Nanobody side chains against dihydrofolate reductase

This site on dihydrofolate reductase poses a mixed chemical problem. Aromatic and aliphatic side chains lie among charged ones, bordered by loops whose glycines and prolines leave much of the backbone exposed. A binder has to cover the nonpolar surface without stranding polar groups that would otherwise bond to water.

Target sequence: MSAHSLPHIALIAAVAANGVMGRDGGMPWHLPADFRYFKQKTMGHRIIMGRRTWQSLPGLLPGREHVVVSSQPLQLPPGVRLACSLQQALQLPLPGDMVQDRVFVIGGAQIYAQALDLADSLYLTEIDAAVEGDTFFPPWDRSAFVEVSRESQQVPIASADPSGAPVPFAFVHYRRRDR

Starting nanobody: EVQLVESGGGLVQPGGSLRLSCAASGRSISTKPLAWYRQAPGKGRELVAGITNANRTKYADSVKGRFTISRDNAKNTLYLQMNSLRPEDTAVYYCVAIVADYPSFFYFFEEPPKYWGQGTLVTVSS

Predicted starting complex, target first:
Amino acid sequence: MSAHSLPHIALIAAVAANGVMGRDGGMPWHLPADFRYFKQKTMGHRIIMGRRTWQSLPGLLPGREHVVVSSQPLQLPPGVRLACSLQQALQLPLPGDMVQDRVFVIGGAQIYAQALDLADSLYLTEIDAAVEGDTFFPPWDRSAFVEVSRESQQVPIASADPSGAPVPFAFVHYRRRDR
Amino acid sequence: EVQLVESGGGLVQPGGSLRLSCAASGRSISTKPLAWYRQAPGKGRELVAGITNANRTKYADSVKGRFTISRDNAKNTLYLQMNSLRPEDTAVYYCVAIVADYPSFFYFFEEPPKYWGQGTLVTVSS
Repeated sequence: MSAHSLPHIALIAAVAANGVMGRDGGMPWHLPADFRYFKQKTMGHRIIMGRRTWQSLPGLLPGREHVVVSSQPLQLPPGVRLACSLQQALQLPLPGDMVQDRVFVIGGAQIYAQALDLADSLYLTEIDAAVEGDTFFPPWDRSAFVEVSRESQQVPIASADPSGAPVPFAFVHYRRRDR
Repeated sequence: EVQLVESGGGLVQPGGSLRLSCAASGRSISTKPLAWYRQAPGKGRELVAGITNANRTKYADSVKGRFTISRDNAKNTLYLQMNSLRPEDTAVYYCVAIVADYPSFFYFFEEPPKYWGQGTLVTVSS
């Protein structure tokens, strides 16, 4: 039942060509299409995050169940769950009003790194430029996954780069290969 | 539902100061981003300053160094300290609460505010 009925584990992230996903506690790009994509994918699901990602949120994301992974105690508002480890976060019973068959890991880098070996899917927004940053998506074994879909975007995005040059990007779904 | 009531507006001379307050209420108000917008006569509404539930802030370039946004979650109150006021700061100032749908600090500058107060008038003139 609970031990063998874990939901599909998905990681979701926006990543530059050089692996950057953050700078100074935020994202170094402005990409409204990714805002909508993230909302669409995560709405109604559990979202699992580390302490630093929790602290960087602008507010609670409506319609999603927040689980924060931390070995240290945290003051959390009602409805936000604390887990002492990623394994515990994955094993917590899902509320009945959440989608039961999929959970999302939303960062940061350490939680992504722990989750990669368990992930069934990666939902990566791939930004086709190298970007300066201080936070990176962890290295991952691309051969363990197959690209299921790619939705290339034709509109330019504003970047953190002062030049403001347009940058192509794509929403990419990778699924873990059968063992 | 969310309710937002501004106070503290008035007439002030150039170079003066005012402090705006906003009493905010509603479920989960302490977990929502809050902001001040303003609307000068004949102009659209513009962001003045925003603040997250974790007290991270952003300011319009025109007010940086002069205005300070803050929040007191225990009192559910949003503040705007306005110093070195100029005639171009004359506007109706609105307290707003934002629905955060994306985990980026800059997110709330890209979402239309969901909840608006009635506004308080600030007039800066000799």

All structures and effects on binding below were computed, so they are plausible guesses and not measurements. Numbering runs sequentially along each chain, not by an antibody scheme. Each mutant was made from, and compared with, the best design so far, called the parent.

A100L/D101G, in the binder's CDR3 loop, was predicted to impair binding severely. In the parent, A100 lay against target P58 and G59, while D101 formed salt bridges with target K39 and R64. The mutant could not be placed reliably on the target. Lost charge pairing and crowding by leucine were both plausible causes.

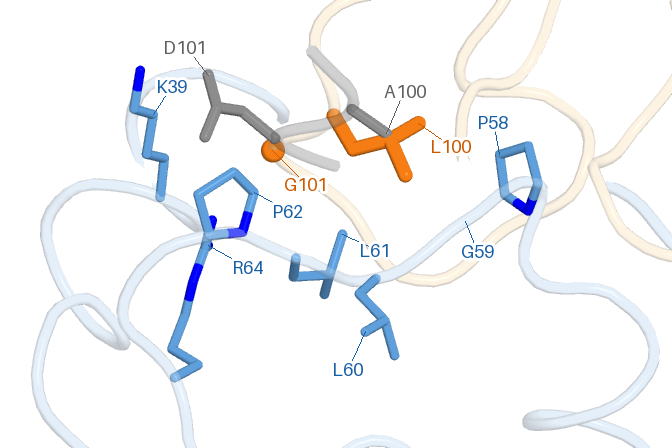
A100L/D101G near target K39, P58, G59 and R64, with old side chains gray, new ones orange and target residues blue. The close-ups each come from a single predicted structure, whose polar contacts are dashed; only those that persist from model to model count as bonds in the text.

F108V scored far above the parent and replaced it. Both side chains touched target P58, but with valine, binder S104 and F106 reached target M27 and binder F105 reached target G25, although binder E110 lost its hydrogen bond to target H30. The smaller residue may have let CDR3 settle closer.

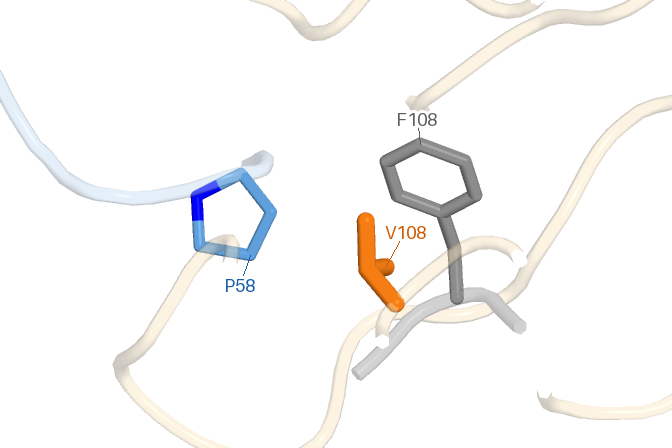
F108V beside target P58.

Y107M lowered predicted affinity. The tyrosine had rested on target W29 and H30, whereas methionine met target F35 instead. Binder S104 and F105 lost their contacts with target M27 and G25, and binder N53 lost its backbone hydrogen bond to target P58, suggesting a disturbance beyond the edited position.

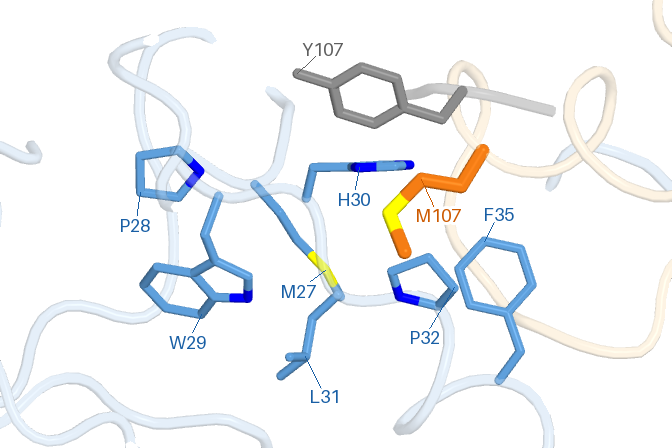
Y107M with target W29, H30 and F35.

S104R was computed to be strongly unfavorable. Arginine still touched target M27 but lacked serine's hydrogen bond to that residue's backbone, and binder N53 lost its bond to target P58. A long, positively charged side chain probably fitted poorly against this loop.

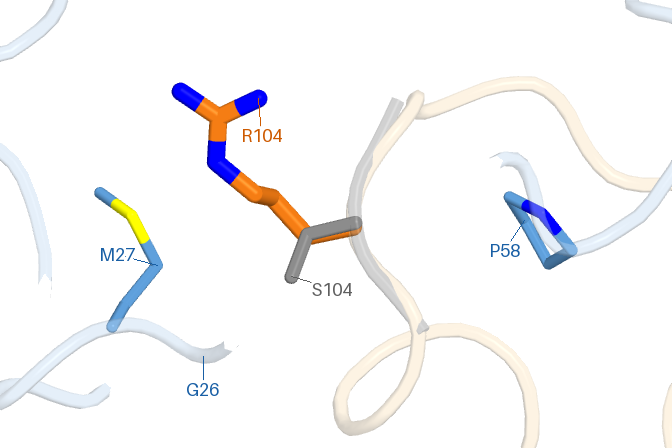
S104R near target G26, M27 and P58.

N53F, in CDR2, was predicted to improve binding and was carried forward. The backbone hydrogen bond to target P58 survived, and the ring added contacts with target W54, L57, P58, G59 and L60. Burying this largely nonpolar patch apparently outweighed the loss of CDR3 contacts with target G25 and M27.

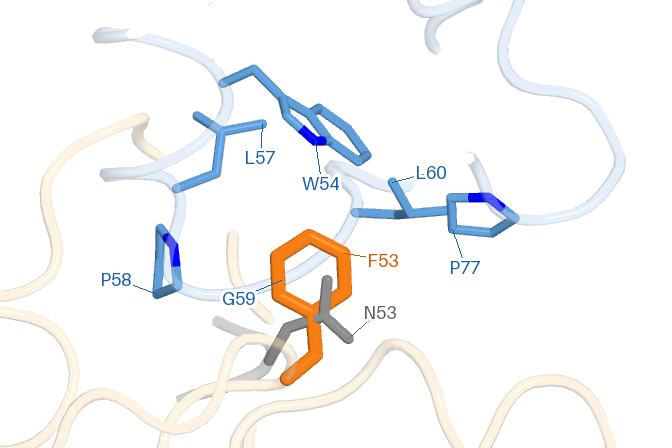
N53F among target W54, L57, P58 and L60.

T52M/A100M was a much poorer predicted binder. M52 touched target P58 as threonine had, while position 100 shifted from target G59 to P58. Two long side chains may have crowded the same proline, though neither edit was tested alone.

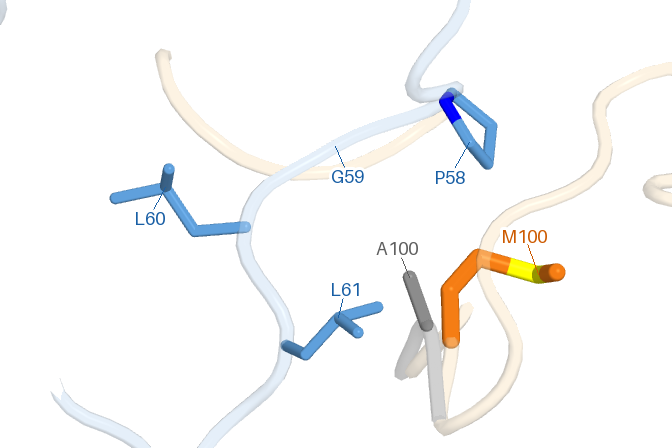
A100M beside target P58 and G59.

P103Y/Y107Q scored far below the parent. Y103 kept proline's contact with target F38 and added M27. Q107 preserved the hydrogen bonds to the backbone of target M27 and W29, but lost tyrosine's packing against those residues, H30 and F35. Either that loss or the removal of proline's constraint on the loop could have been responsible.

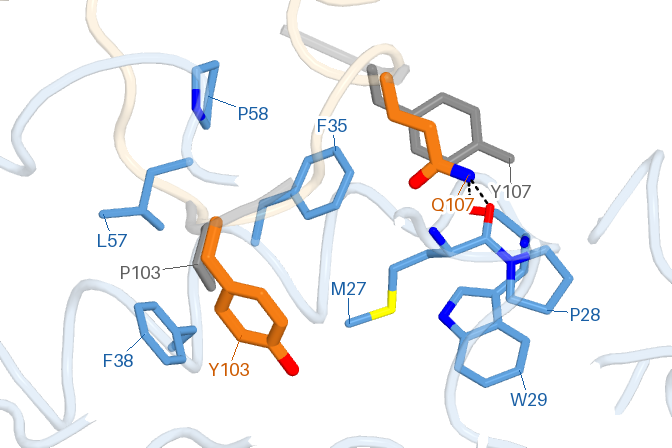
P103Y/Y107Q with target M27, W29, F35 and F38.

Y107E left predicted affinity about the same, and the parent stayed. Of tyrosine's contacts, glutamate retained only the one with target F35. The contacts did not explain why this was tolerated when methionine was not, but an aromatic ring was evidently not required here.

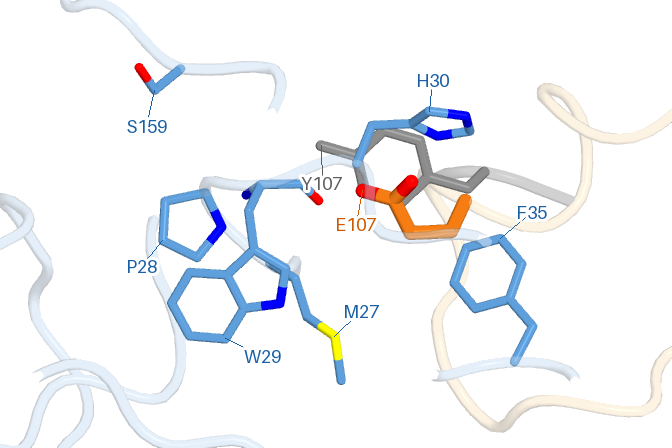
Y107E near target M27, W29, H30 and F35.

A100P scored level with the parent and was not kept. Proline extended alanine's contact with target G59 to P58 and L61, and binder F105 gained a backbone hydrogen bond with target S56. A compact ring seemed to fit, but extra contacts need not bring a net benefit.

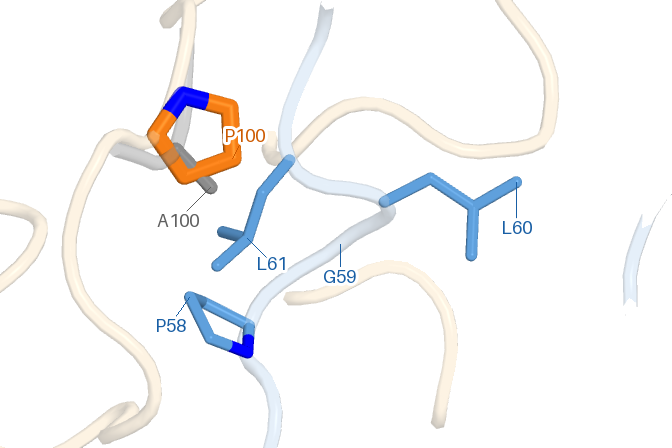
A100P beside target P58, G59 and L61.

A54Q/F106S raised predicted affinity and became the parent. Binder A54 had made no steady contact, whereas glutamine hydrogen-bonded to the backbone of target W54. At position 106, a ring lying on target G25 and G26 gave way to a serine bonded to the backbone of target M27. Binder P103 also gained contacts with target S56 and I106. Both edits supplied partners for exposed backbone, a likely benefit that could not be assigned to either alone.

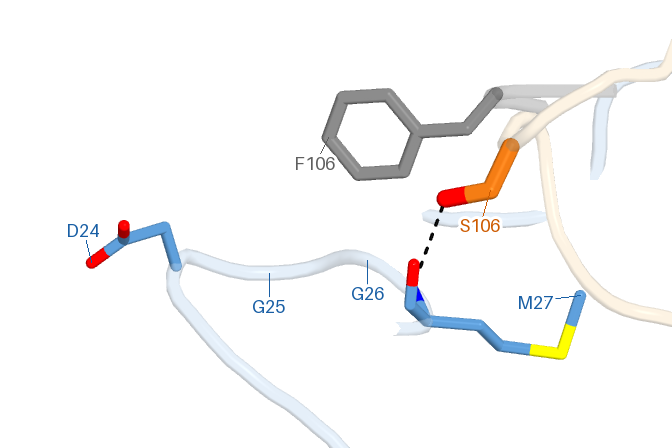
F106S with target G25, G26 and M27.

Q54N/D101G was predicted to impair binding greatly. The shorter amide bonded to the backbone of target Q55 instead of W54. Glycine only grazed the target and gave up the salt bridges to K39 and R64. Both mutants containing D101G had thus fared very badly, which implicated the aspartate without isolating it.

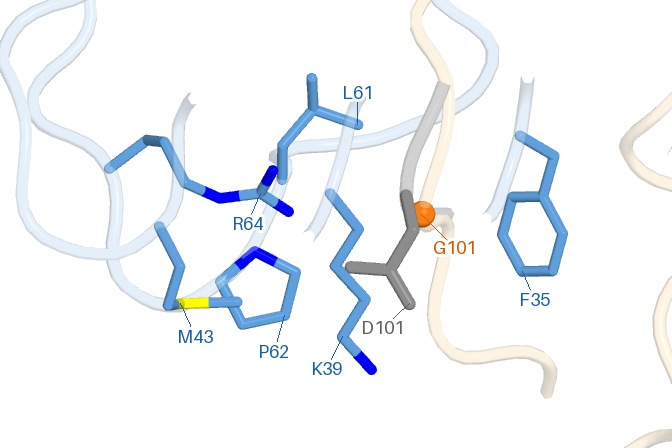
D101G near target F35, K39 and R64.

V108L scored below the parent. Leucine still met target P58, but binder P103 lost its contacts with target S56 and I106, and binder S104 left target M27. Together with the phenylalanine result, this suggested that bulk at position 108 displaced the neighboring stretch of CDR3.

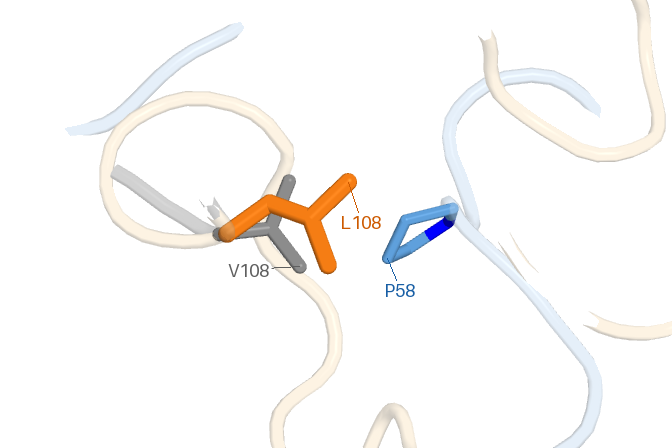
V108L next to target P58.

D101L/S104M was computed to be unfavorable. Leucine resembles aspartate in shape but has no charge, so it made only glancing contact and no salt bridges with target K39 and R64. Methionine kept serine's contact with target M27 and added G26. The missing charge was a likely cause, though methionine may have contributed.

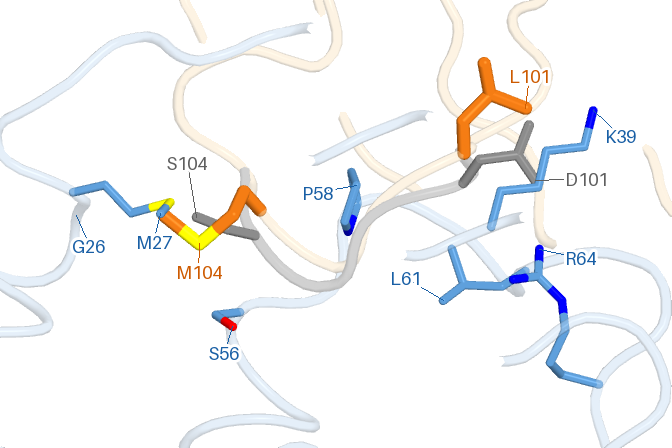
D101L/S104M with target G26, M27, K39 and R64.

Y102W gave a poorer predicted binder. Tyrosine had nestled among target M27, D34, F35 and F38, with a hydrogen bond to D34, so that it served both nonpolar and charged neighbors. Tryptophan retained only the F35 contact, probably because its larger ring system, lacking the hydroxyl, could not sit the same way.

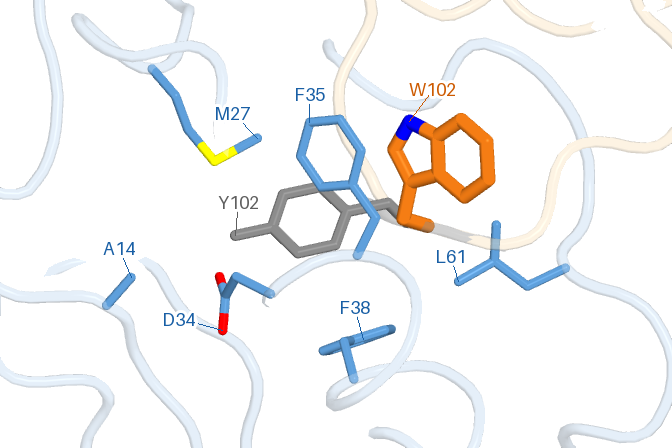
Y102W among target M27, D34, F35 and F38.

With Q54Y/S104Y, predicted affinity was lower. Y54 replaced glutamine's bond to the backbone with a hydrogen bond to target W54 itself and lay against W54 and Q55, while Y104 reached beyond target M27 to F35. However, binder Y102 lost its contact with target M27 and its bond to D34. The new contacts may have come at the expense of better ones.

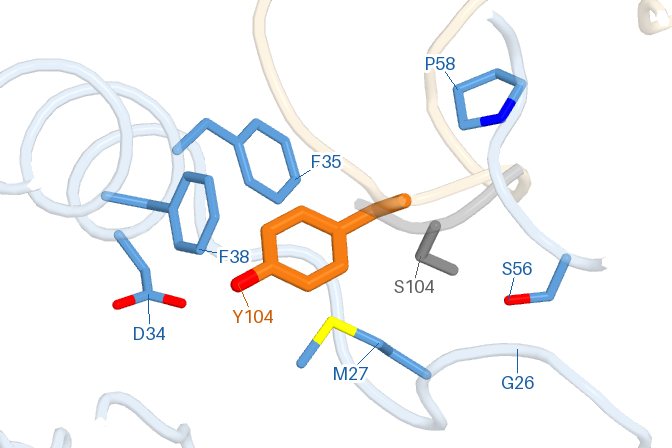
S104Y near target M27, D34 and F35.

T31W, in CDR1, was predicted to impair binding. Like threonine, tryptophan formed a backbone hydrogen bond with target L60 and touched L60 and P77. Its bulk found no new partner, and binder F53 lost contact with target L60, perhaps through crowding.

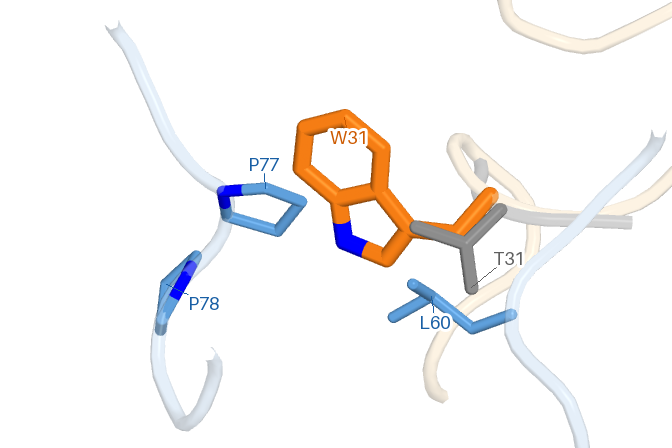
T31W beside target L60 and P77.

F53W scored below the parent. Tryptophan reached target P77 and traded packing against target L57 for a hydrogen bond to its backbone. Meanwhile, binder P103 and F105 lost contacts with target S56, I106 and G25. The larger ring may have shifted how the whole nanobody sat.

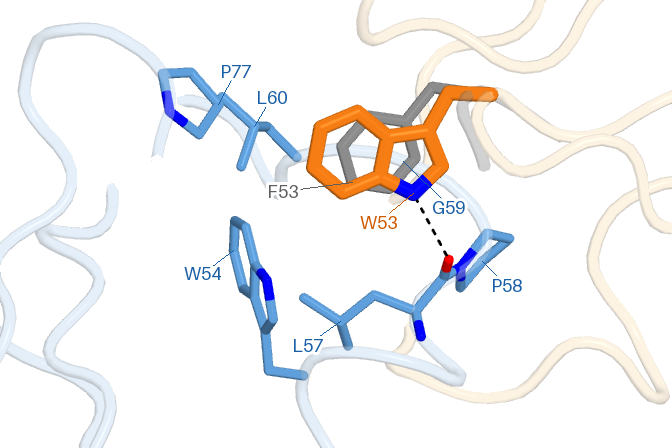
F53W with target W54, L57, P58 and P77.

S104D was computed to be roughly neutral and was not adopted. Aspartate kept the contact with target M27, added G26 and bonded to the M27 backbone, while binder S106 lost its own bond there. The gain and the loss plausibly canceled.

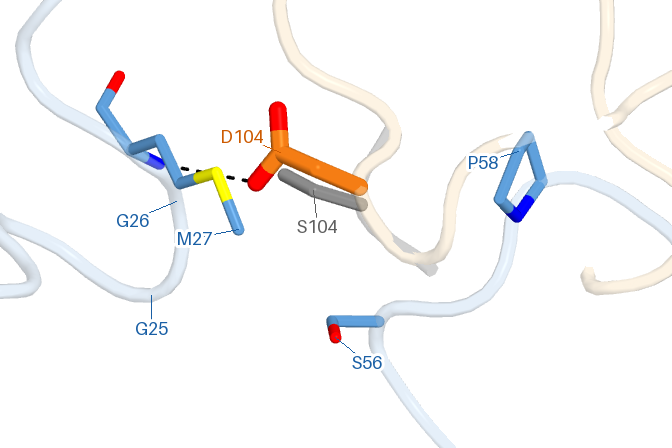
S104D near target G26 and M27.

The best design overall carried N53F/A54Q/F106S/V108 in place of the starting N53, A54, F106 and F108. It was a far better predicted binder than the start, and its interface was modeled with confidence.

Final nanobody: EVQLVESGGGLVQPGGSLRLSCAASGRSISTKPLAWYRQAPGKGRELVAGITFQNRTKYADSVKGRFTISRDNAKNTLYLQMNSLRPEDTAVYYCVAIVADYPSFSYVFEEPPKYWGQGTLVTVSS

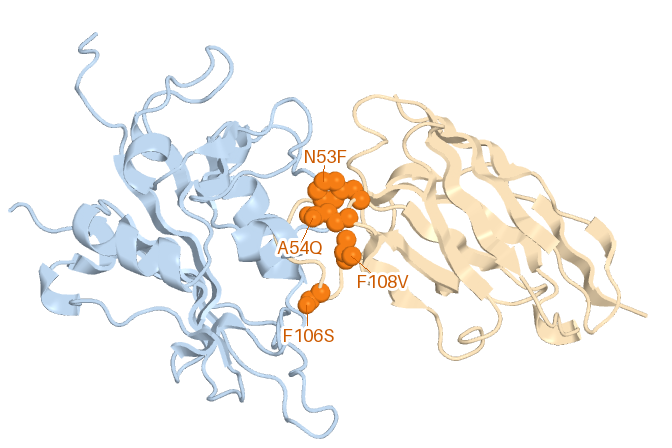
The final complex, with the target pale blue, the binder pale orange and side chains that differ from the start as orange spheres.

The predictions favored a binder with tyrosine at 102, bonded to target D34 beside F35 and F38, and phenylalanine at 53, covering the target patch around W54 and L60. They also appeared to favor aspartate at 101, paired with target K39 and R64, and glutamine at 54 with serine at 106 to satisfy target backbone, although that evidence came from paired edits. Next to target P58, compact side chains did best: valine at binder position 108, and alanine or proline at 100.

Binder position 104 accepted serine or aspartate but not arginine, and 107 accepted tyrosine or glutamate but not methionine. The most consistent predicted liability was excess bulk, as with tryptophan at 31, 53 or 102 and leucine or phenylalanine at 108. Such side chains often kept their own contacts while contacts elsewhere in the interface were lost.